Substitutions in a minibinder designed against a DUF4375 domain-containing protein

The target was a DUF4375 domain-containing protein from Blastocatellia, and the sequence used may represent a single domain of it. The site was a mostly helical surface with adjoining loops, presenting aromatic and aliphatic side chains among polar and charged ones. All structures and effects on binding described here were predicted by computation, and none was measured.

Target sequence: METEDPLAGIWNDLPLTDDVDENLAWYRRLTRVQQVIYSTSNLTAEVYNGGFHQYFDNSSGLNAPEAADNFQELGLDDVADLVKEAMLVFGSDFPRDREARQAFLEAIPGDEPSEWNPFFLLDDRFYEIIKIPGAPPLHDEDRLTVALKNLVVKADS

Starting binder, 89 residues: RLEEALEEAEGLSVEEAKEEIEALVNDPDFSEDETLEFIAQVLRSFKKSGDDDGVREILSAASEIFSLLEPGKFRYLLSVVSSDNDRRR

Predicted starting complex, target first:
């Protein structure tokens, strides 16, 4: 028997803009399951592709506070703590505004990535902790994938 | 073979794209990953042209098709939507 689609309707009215209020309003209209799936998956996709620097440089970084809380709800406390550590690069008042984050990152001096990218070591930790312990090389699942599958199964029961 | 389908992704209407996606899903010669790559190319095309409604409709169609698939495919579609070519500066 086919399970309910937890992502049904998730893309309705997706803002496709940088506007914080529009994006937060859309996010708040999602179901709780959808909020967890979206926020954690979006962060993970960005970090795999270009690290935390890319995540925070893009509009998707506006949801970092929610992503951290949702990783913790999934029981991935080490990932949640890492996200919070990355957010603190911007200080105790995390800027949801994309231009504010971009201006902050642009202002960091340095000629080499190790100098101007404050997330360099955090990215390495993310790649290390997200892996399923003992998984073979080229395994296409990670700890988030497993946690989200369990979330979907639990929601259907 | 996938390259030929990807070349045809440019310029499709939403209706044409949905028809082609359905055809690929039902084609035993195309894997789920190949169909997903076609969908990604369609999304990139709509994003480039600024057709936000097209992006939403194709994402909705893809989400219905991959409701039986692992969350990793959803993650890939998110990366396409969130790419740097959408920056607003």
């Amino acid at each position: 028997m086919e399970t309910e689609d937890p992502l049904a309707g998730i893309w309705n009215d997706l803002p496709l803009t940088d506007d914080v209020d529009e994006n937060l309003a859309w996010y708040r209209r999602l179901t709780r399951v959808q909020q967890v799936i979206y926020s954690t998956s979006n962060l993970t996709a960005e970090v795999y592709n270009g690290g935390f620097h890319q995540y925070f440089d893009n509009s998707s970084g506006l949801n970092a506070p929610e992503a951290a809380d949702n990783f913790q709800e999934l029981g991935l406390d080490d990932v949640a703590d890492l996200v919070k550590e990355a957010m603190l690069v911007f200080g105790s008042d995390f800027p949801r505004d994309r231009e504010a984050r971009q201006a902050f990152l642009e202002a960091i001096p340095g000629d080499e990535p190790s100098e101007w990218n404050p997330f360099f070591l955090l990215d390495d930790r993310f790649y290390e902790i997200i892996k399923i312990p003992g998984a073979p090389p080229l395994h296409d699942e990670d700890r988030l994938t497993v946690a989200l599958k369990n979330l979907v199964v639990k929601a259907d029961s | 073979r996938l390259e030929e389908a990807l070349e045809e992704a440019e310029g499709l209407s939403v209706e044409e794209a949905k028809e082609e996606i359905e055809a690929l899903v039902n084609d035993p010669d195309f894997s789920e990953d190949e169909t997903l790559e076609f969908i990604a190319q369609v999304l990139r095309s709509f994003k480039k042209s600024g057709d936000d409604d097209g992006v939403r409709e194709i994402l909705s169609a893809a989400s219905e098709i991959f409701s039986l698939l692992e969350p990793g495919k959803f993650r890939y579609l998110l990366s396409v939507v969130s790419s740097d070519n959408d920056r607003r500066r």

The starting binder engaged the target mainly through helices 4 and 5. Helix 4 ran along target W11 and the loop from D13 to L16. Helix 5 also met target W11, covered the stretch from I37 to Y48, and formed a salt bridge from binder R75 to target D142. Each variant carried one substitution in the best binder so far, termed the parent.

1. S63W replaced a helix 4 serine that hydrogen-bonded to target W11. Predicted binding was weaker, and the starting design remained the parent. The model could not place this variant on the target reliably, so no new contacts could be assigned. Tryptophan was probably too bulky for a position so close to target W11, and it lacked the serine's hydroxyl.

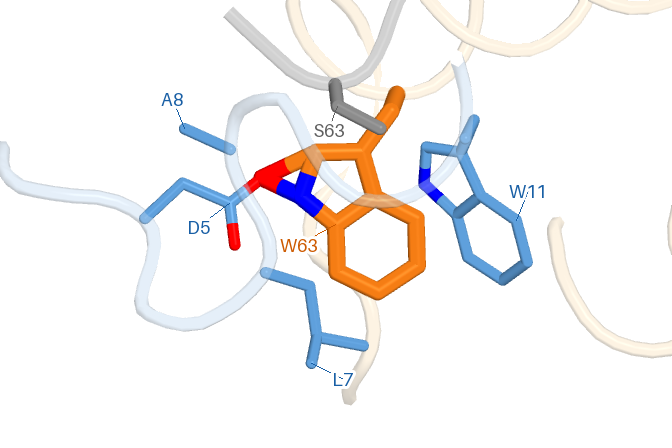
S63W beside target D5, L7, A8 and W11, with the old side chain in gray, the new one in orange and target residues in blue. Throughout, dashed lines are the polar contacts of just the one model drawn; the text goes by what most predictions agree on, which may be fewer bonds.

2. L78A altered a helix 5 leucine that lay against target W11, Y38, S41 and N42. By the model, the variant was less likely to bind, and it was not kept. Alanine only grazed target W11 and N42, although binder R75 gained contact with target S41. A methyl group presumably could not reproduce the leucine's close nonpolar fit.

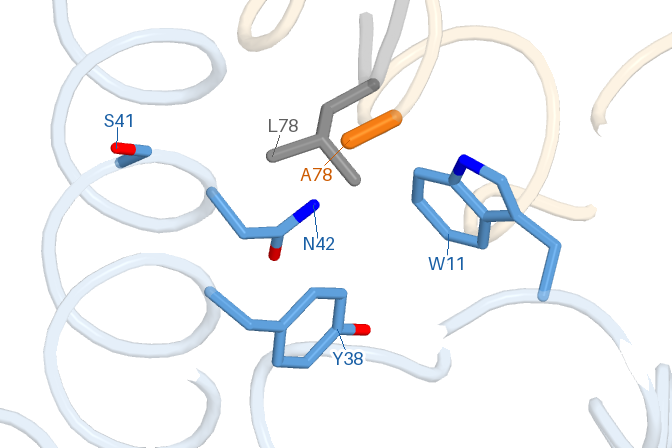
L78A with target W11, Y38, S41 and N42.

3. In R56V, the original helix 4 arginine contacted target D13, L14 and L16 and hydrogen-bonded to the L14 backbone. The parent was retained, as predicted binding weakened. Valine made only marginal contact with target W11, L14 and L16, while binder R75 lost its hydrogen bond to target T145 and met target S41. This target loop appeared to suit a long side chain able to donate a hydrogen bond to its backbone.

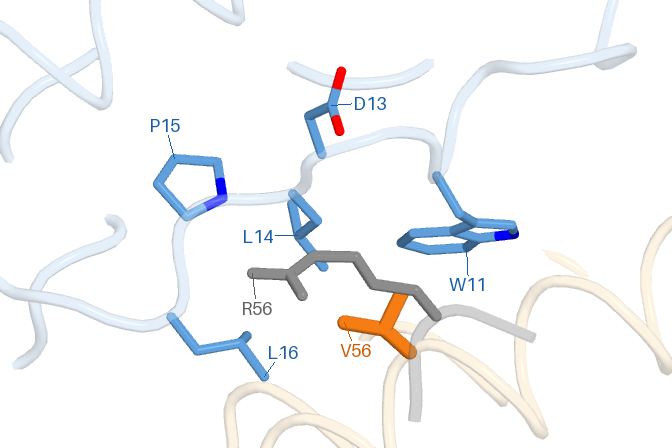
R56V alongside target W11, D13, L14, P15 and L16.

4. L78Y put tyrosine in place of the leucine resting on target W11, Y38, S41 and N42. This variant had weaker predicted binding and was set aside. Of those partners, tyrosine kept only N42. Binder S63 lost its hydrogen bond to target W11 and binder F74 left target L7 and I37, although binder S82 gained a hydrogen bond to target E46. The larger, rigid ring probably fitted poorly and disturbed its neighbours.

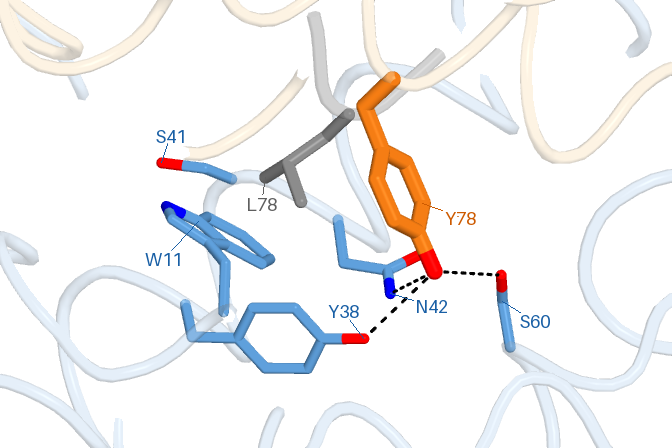
L78Y among target W11, Y38, S41, N42 and S60.

5. S82F changed a helix 5 serine that hydrogen-bonded to target N42 and, through its backbone, to target N58. Predicted binding was much stronger, and the variant became the parent. Phenylalanine kept the backbone bond and settled against target L14, Y38 and N42. The binder shifted, forming hydrogen bonds from its R56 to the target P15 backbone and from its S63 to target D5, and bringing its S79 against target N49. Binder F74 lost contact with target I37, as did binder L78 with target Y38 and N42. The ring likely buried a largely hydrophobic patch that serine had left uncovered, and the shift may also have contributed.

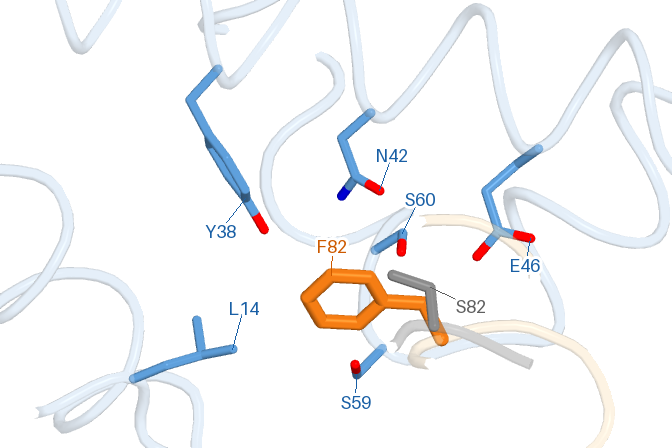
S82F with nearby target residues, including L14, Y38, N42 and E46.

6. F74L exchanged a helix 5 phenylalanine that, in the S82F parent, leaned on target W11. Predicted binding was essentially unchanged, and the substitution was not adopted. Leucine contacted target L7, W11 and S41. Elsewhere the binder gained packing against target L14, I37 and Y38, but lost hydrogen bonds to target P15 and D5 and contact with N49. These changes may have cancelled out, and the position seemed not to require an aromatic ring.

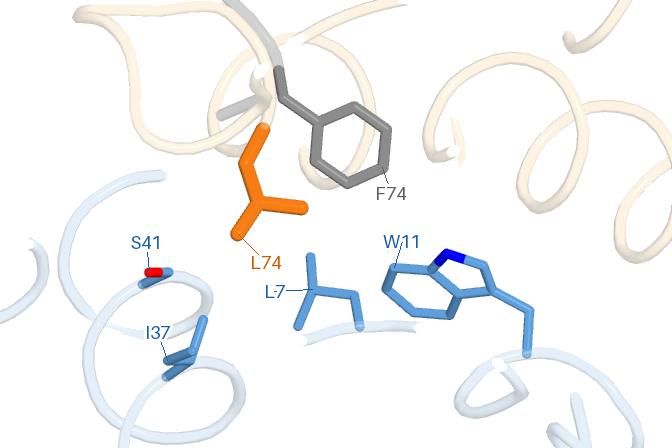
F74L next to target L7, W11, I37 and S41.

7. A5L enlarged a helix 1 alanine that had no persistent contact with the target. The model found the variant about as likely to bind as the parent, which was kept. Leucine likewise found no lasting partner, probably because the position lay away from the interface. A salt bridge between binder R88 and target D18 disappeared without evident cost.

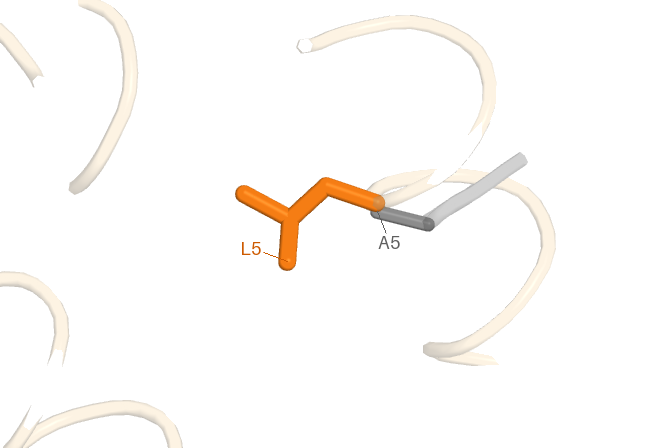
A5L, with no target residue near enough to be drawn.

8. L78V shortened the helix 5 leucine, whose packing partner in this parent was target W11. Predicted binding became far weaker, so leucine stayed. Valine scarcely reached target W11 and N42. The hydrogen bond from binder S63 to target W11 was lost, along with the contacts of binder S79 and R88 with target N49 and D18, respectively. Hydrophobicity alone was apparently insufficient: valine has less reach than leucine, and its β-branching is less favorable in a helix.

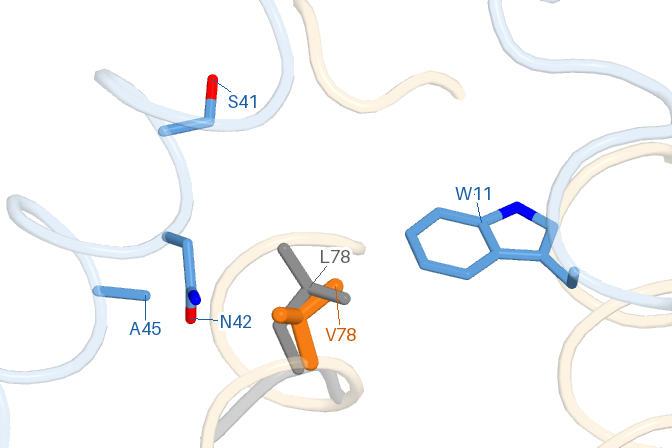
L78V with target W11, S41, N42 and A45.

9. F82A removed the ring that covered target L14, Y38 and N42, at a residue whose backbone bonded to target N58. By the model, this variant was much less likely to bind, and it was dropped. Alanine merely brushed target E46 and N58. Binder L78 regained target Y38, but the binder's links to target D5, N49 and D18 were lost. Since both serine and alanine fared far worse than phenylalanine, the ring's benefit probably came from filling the patch rather than from removing a hydroxyl.

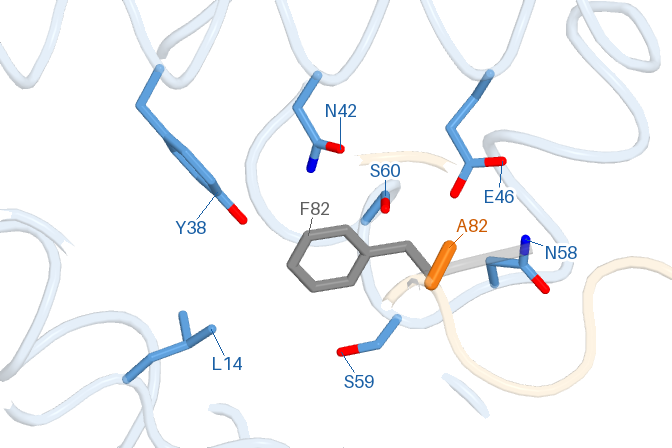
F82A amid target residues including L14, Y38, N42, E46 and N58.

10. L78F introduced phenylalanine in place of the leucine adjoining target W11. The result was much weaker predicted binding, and the parent stood. The ring contacted target W11, Y38 and N42, and the binder moved, bringing its L68 onto target W11 and its R75 onto target Y48. However, binder S63 lost its hydrogen bond to target W11, and binder R88 its salt bridge. Taken with alanine, tyrosine and valine, this suggested that leucine's particular shape mattered more than added contact.

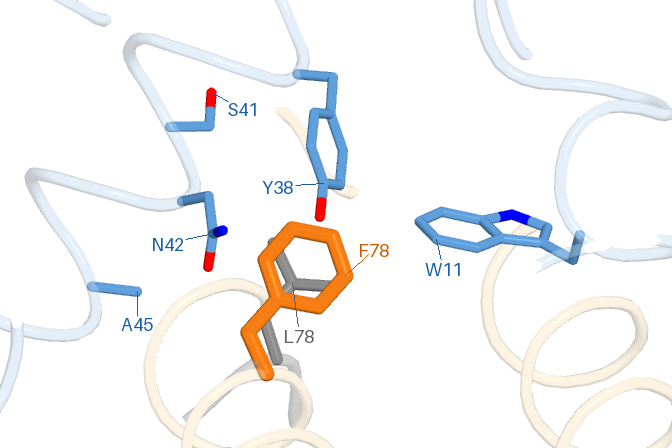
L78F beside target W11, Y38, S41, N42 and A45.

11. E32L replaced a helix 3 glutamate that made no lasting target contact. Predicted binding was stronger, and E32L/S82F became the parent. Leucine did not engage the target consistently either. Elsewhere, binder S63 packed against target W11, and binder S67 and the backbone of binder E64 hydrogen-bonded to target D5, while the binder R88 salt bridge was lost. Contacts at the substituted position did not explain the gain; an indirect effect on the binder's helices was one possibility.

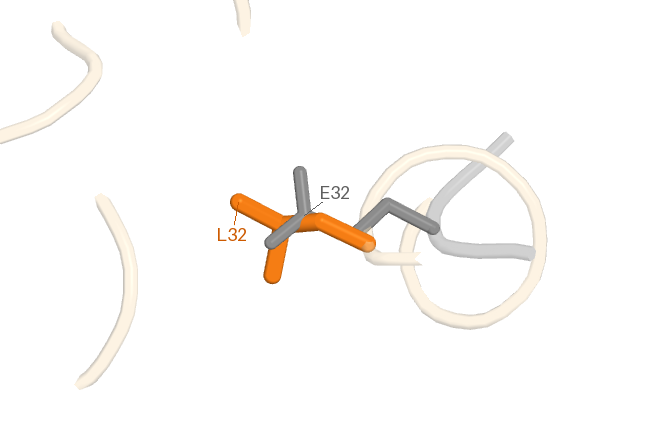
E32L, with no target residue near enough to be drawn.

12. S60K lengthened a helix 4 serine that lightly touched target D5, W11 and N12. The model rated the variant less likely to bind, and it was not carried forward. Lysine lay against target W11, with no changes elsewhere to explain the result. Placing a charge beside that ring without an acidic partner may have carried a desolvation cost.

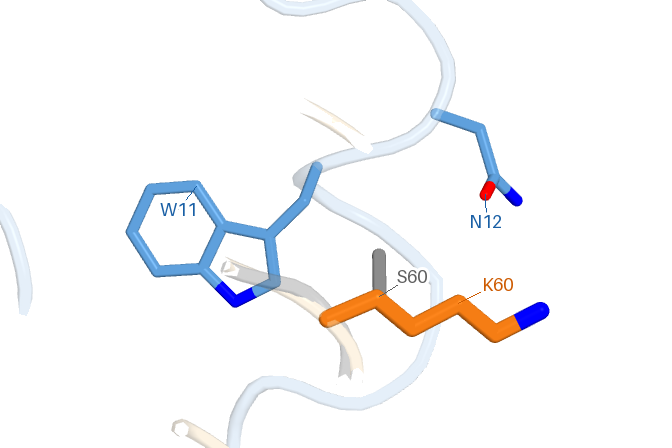
S60K near target W11 and N12.

13. S83N changed a loop serine in glancing contact with target E46, N49, Q54 and N58. Predicted binding stayed about level, leaving the parent in place. Asparagine formed a hydrogen bond to target N49. Such a bond probably did little more than replace bonds to water.

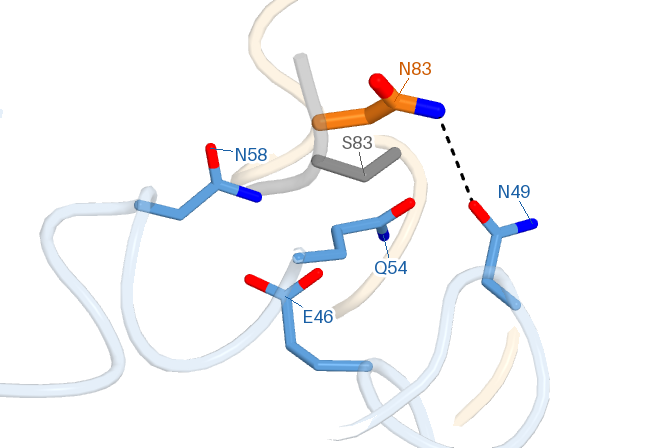
S83N with target E46, N49, Q54 and N58.

14. R87I replaced a loop arginine that sat near another positive residue, target R98. The variant was neither clearly more nor less likely to bind, by the model, and was not adopted. Isoleucine removed the like-charge pairing but had no stable target contact. Any repulsion had perhaps been small because the loop was flexible and solvated.

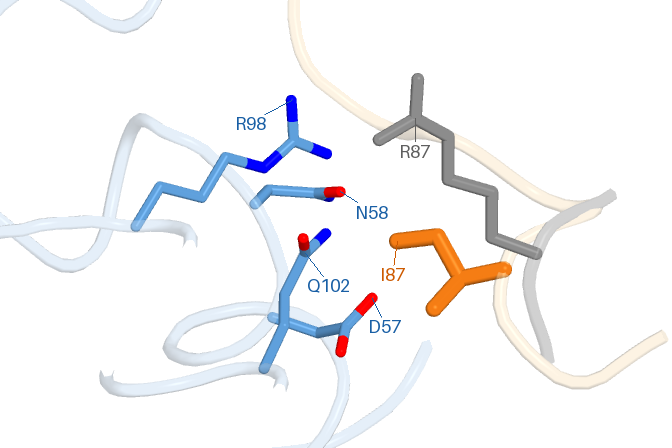
R87I with target D57, N58, R98 and Q102.

15. L68F altered a loop leucine that rested on target E4, P6 and V152. Predicted binding weakened, and the leucine was retained. Phenylalanine contacted target P6, I37, L148 and V152, and binder S60 and L69 gained contacts with target N12 and K149, respectively. Binder E64 and S67, however, lost their hydrogen bonds to target D5, and binder S63 its packing against target W11. Accommodating the ring may have drawn this segment away from more valuable interactions.

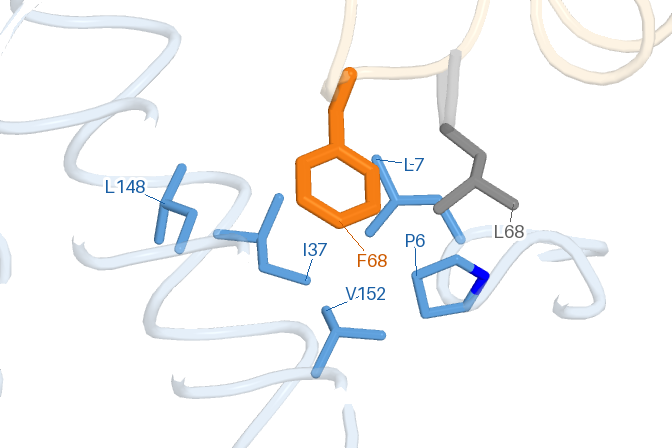
L68F with target P6, L7, I37, L148 and V152, the old binder being superimposed on the new pose.

16. P71S exchanged a proline at the start of helix 5 that pressed against target T145 and K149. Binding was predicted to be weaker, and the parent was unchanged. Serine contacted target D140 instead. Binder E64, F74 and R75 lost contacts with target D5, L7 and Y48, respectively, although binder L68 reached target I37 and binder R75 hydrogen-bonded to target T145. Proline likely supplied both a compact nonpolar surface and a rigid start to the helix.

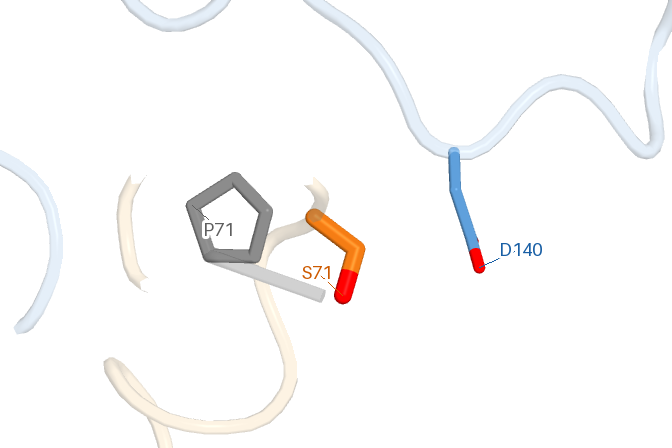
P71S with target D140, the old binder being superimposed on the new pose.

The best design overall was E32L/S82F. Its predicted binding was much stronger than that of the starting binder, and its interface was modelled with confidence.

Final binder sequence: RLEEALEEAEGLSVEEAKEEIEALVNDPDFSLDETLEFIAQVLRSFKKSGDDDGVREILSAASEIFSLLEPGKFRYLLSVVFSDNDRRR

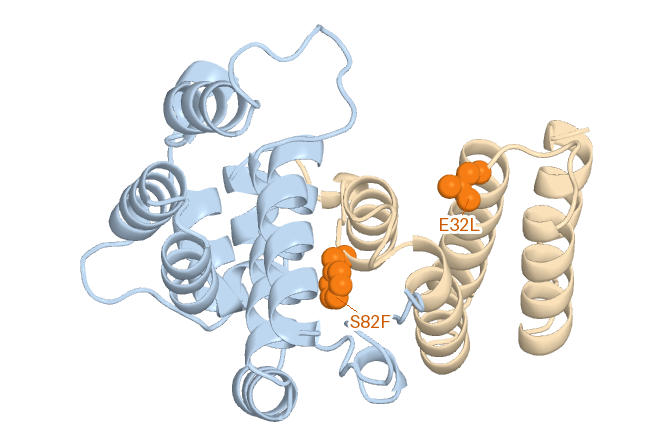
The whole final complex, with the target in pale blue, the binder in pale orange and the E32L/S82F side chains as orange spheres.

The predictions favored a binder that surrounded target W11 with closely fitting side chains and covered the neighbouring target L14 and Y38. On binder helix 5, this meant phenylalanine at position 82, leucine at 78, phenylalanine or leucine at 74, and proline at 71. On helix 4, they favored a long hydrogen-bond donor at 56 for the backbone of target L14 and P15, and small polar residues at 60 and 63, the latter bonding to target D5 and W11. Leucine was preferred to phenylalanine at binder position 68 and, away from the interface, to glutamate at 32. Binder L59 against target W11 and the salt bridge from binder R75 to target D142 were present in both the starting and final designs, but neither position was varied.

The predictions disfavored shortening binder residues 56, 78 or 82, adding bulk at 60, 63, 68 or 78, and replacing the proline at 71 with serine. Adding a hydrogen bond or removing a like charge in the binder's C-terminal loop brought no clear predicted benefit.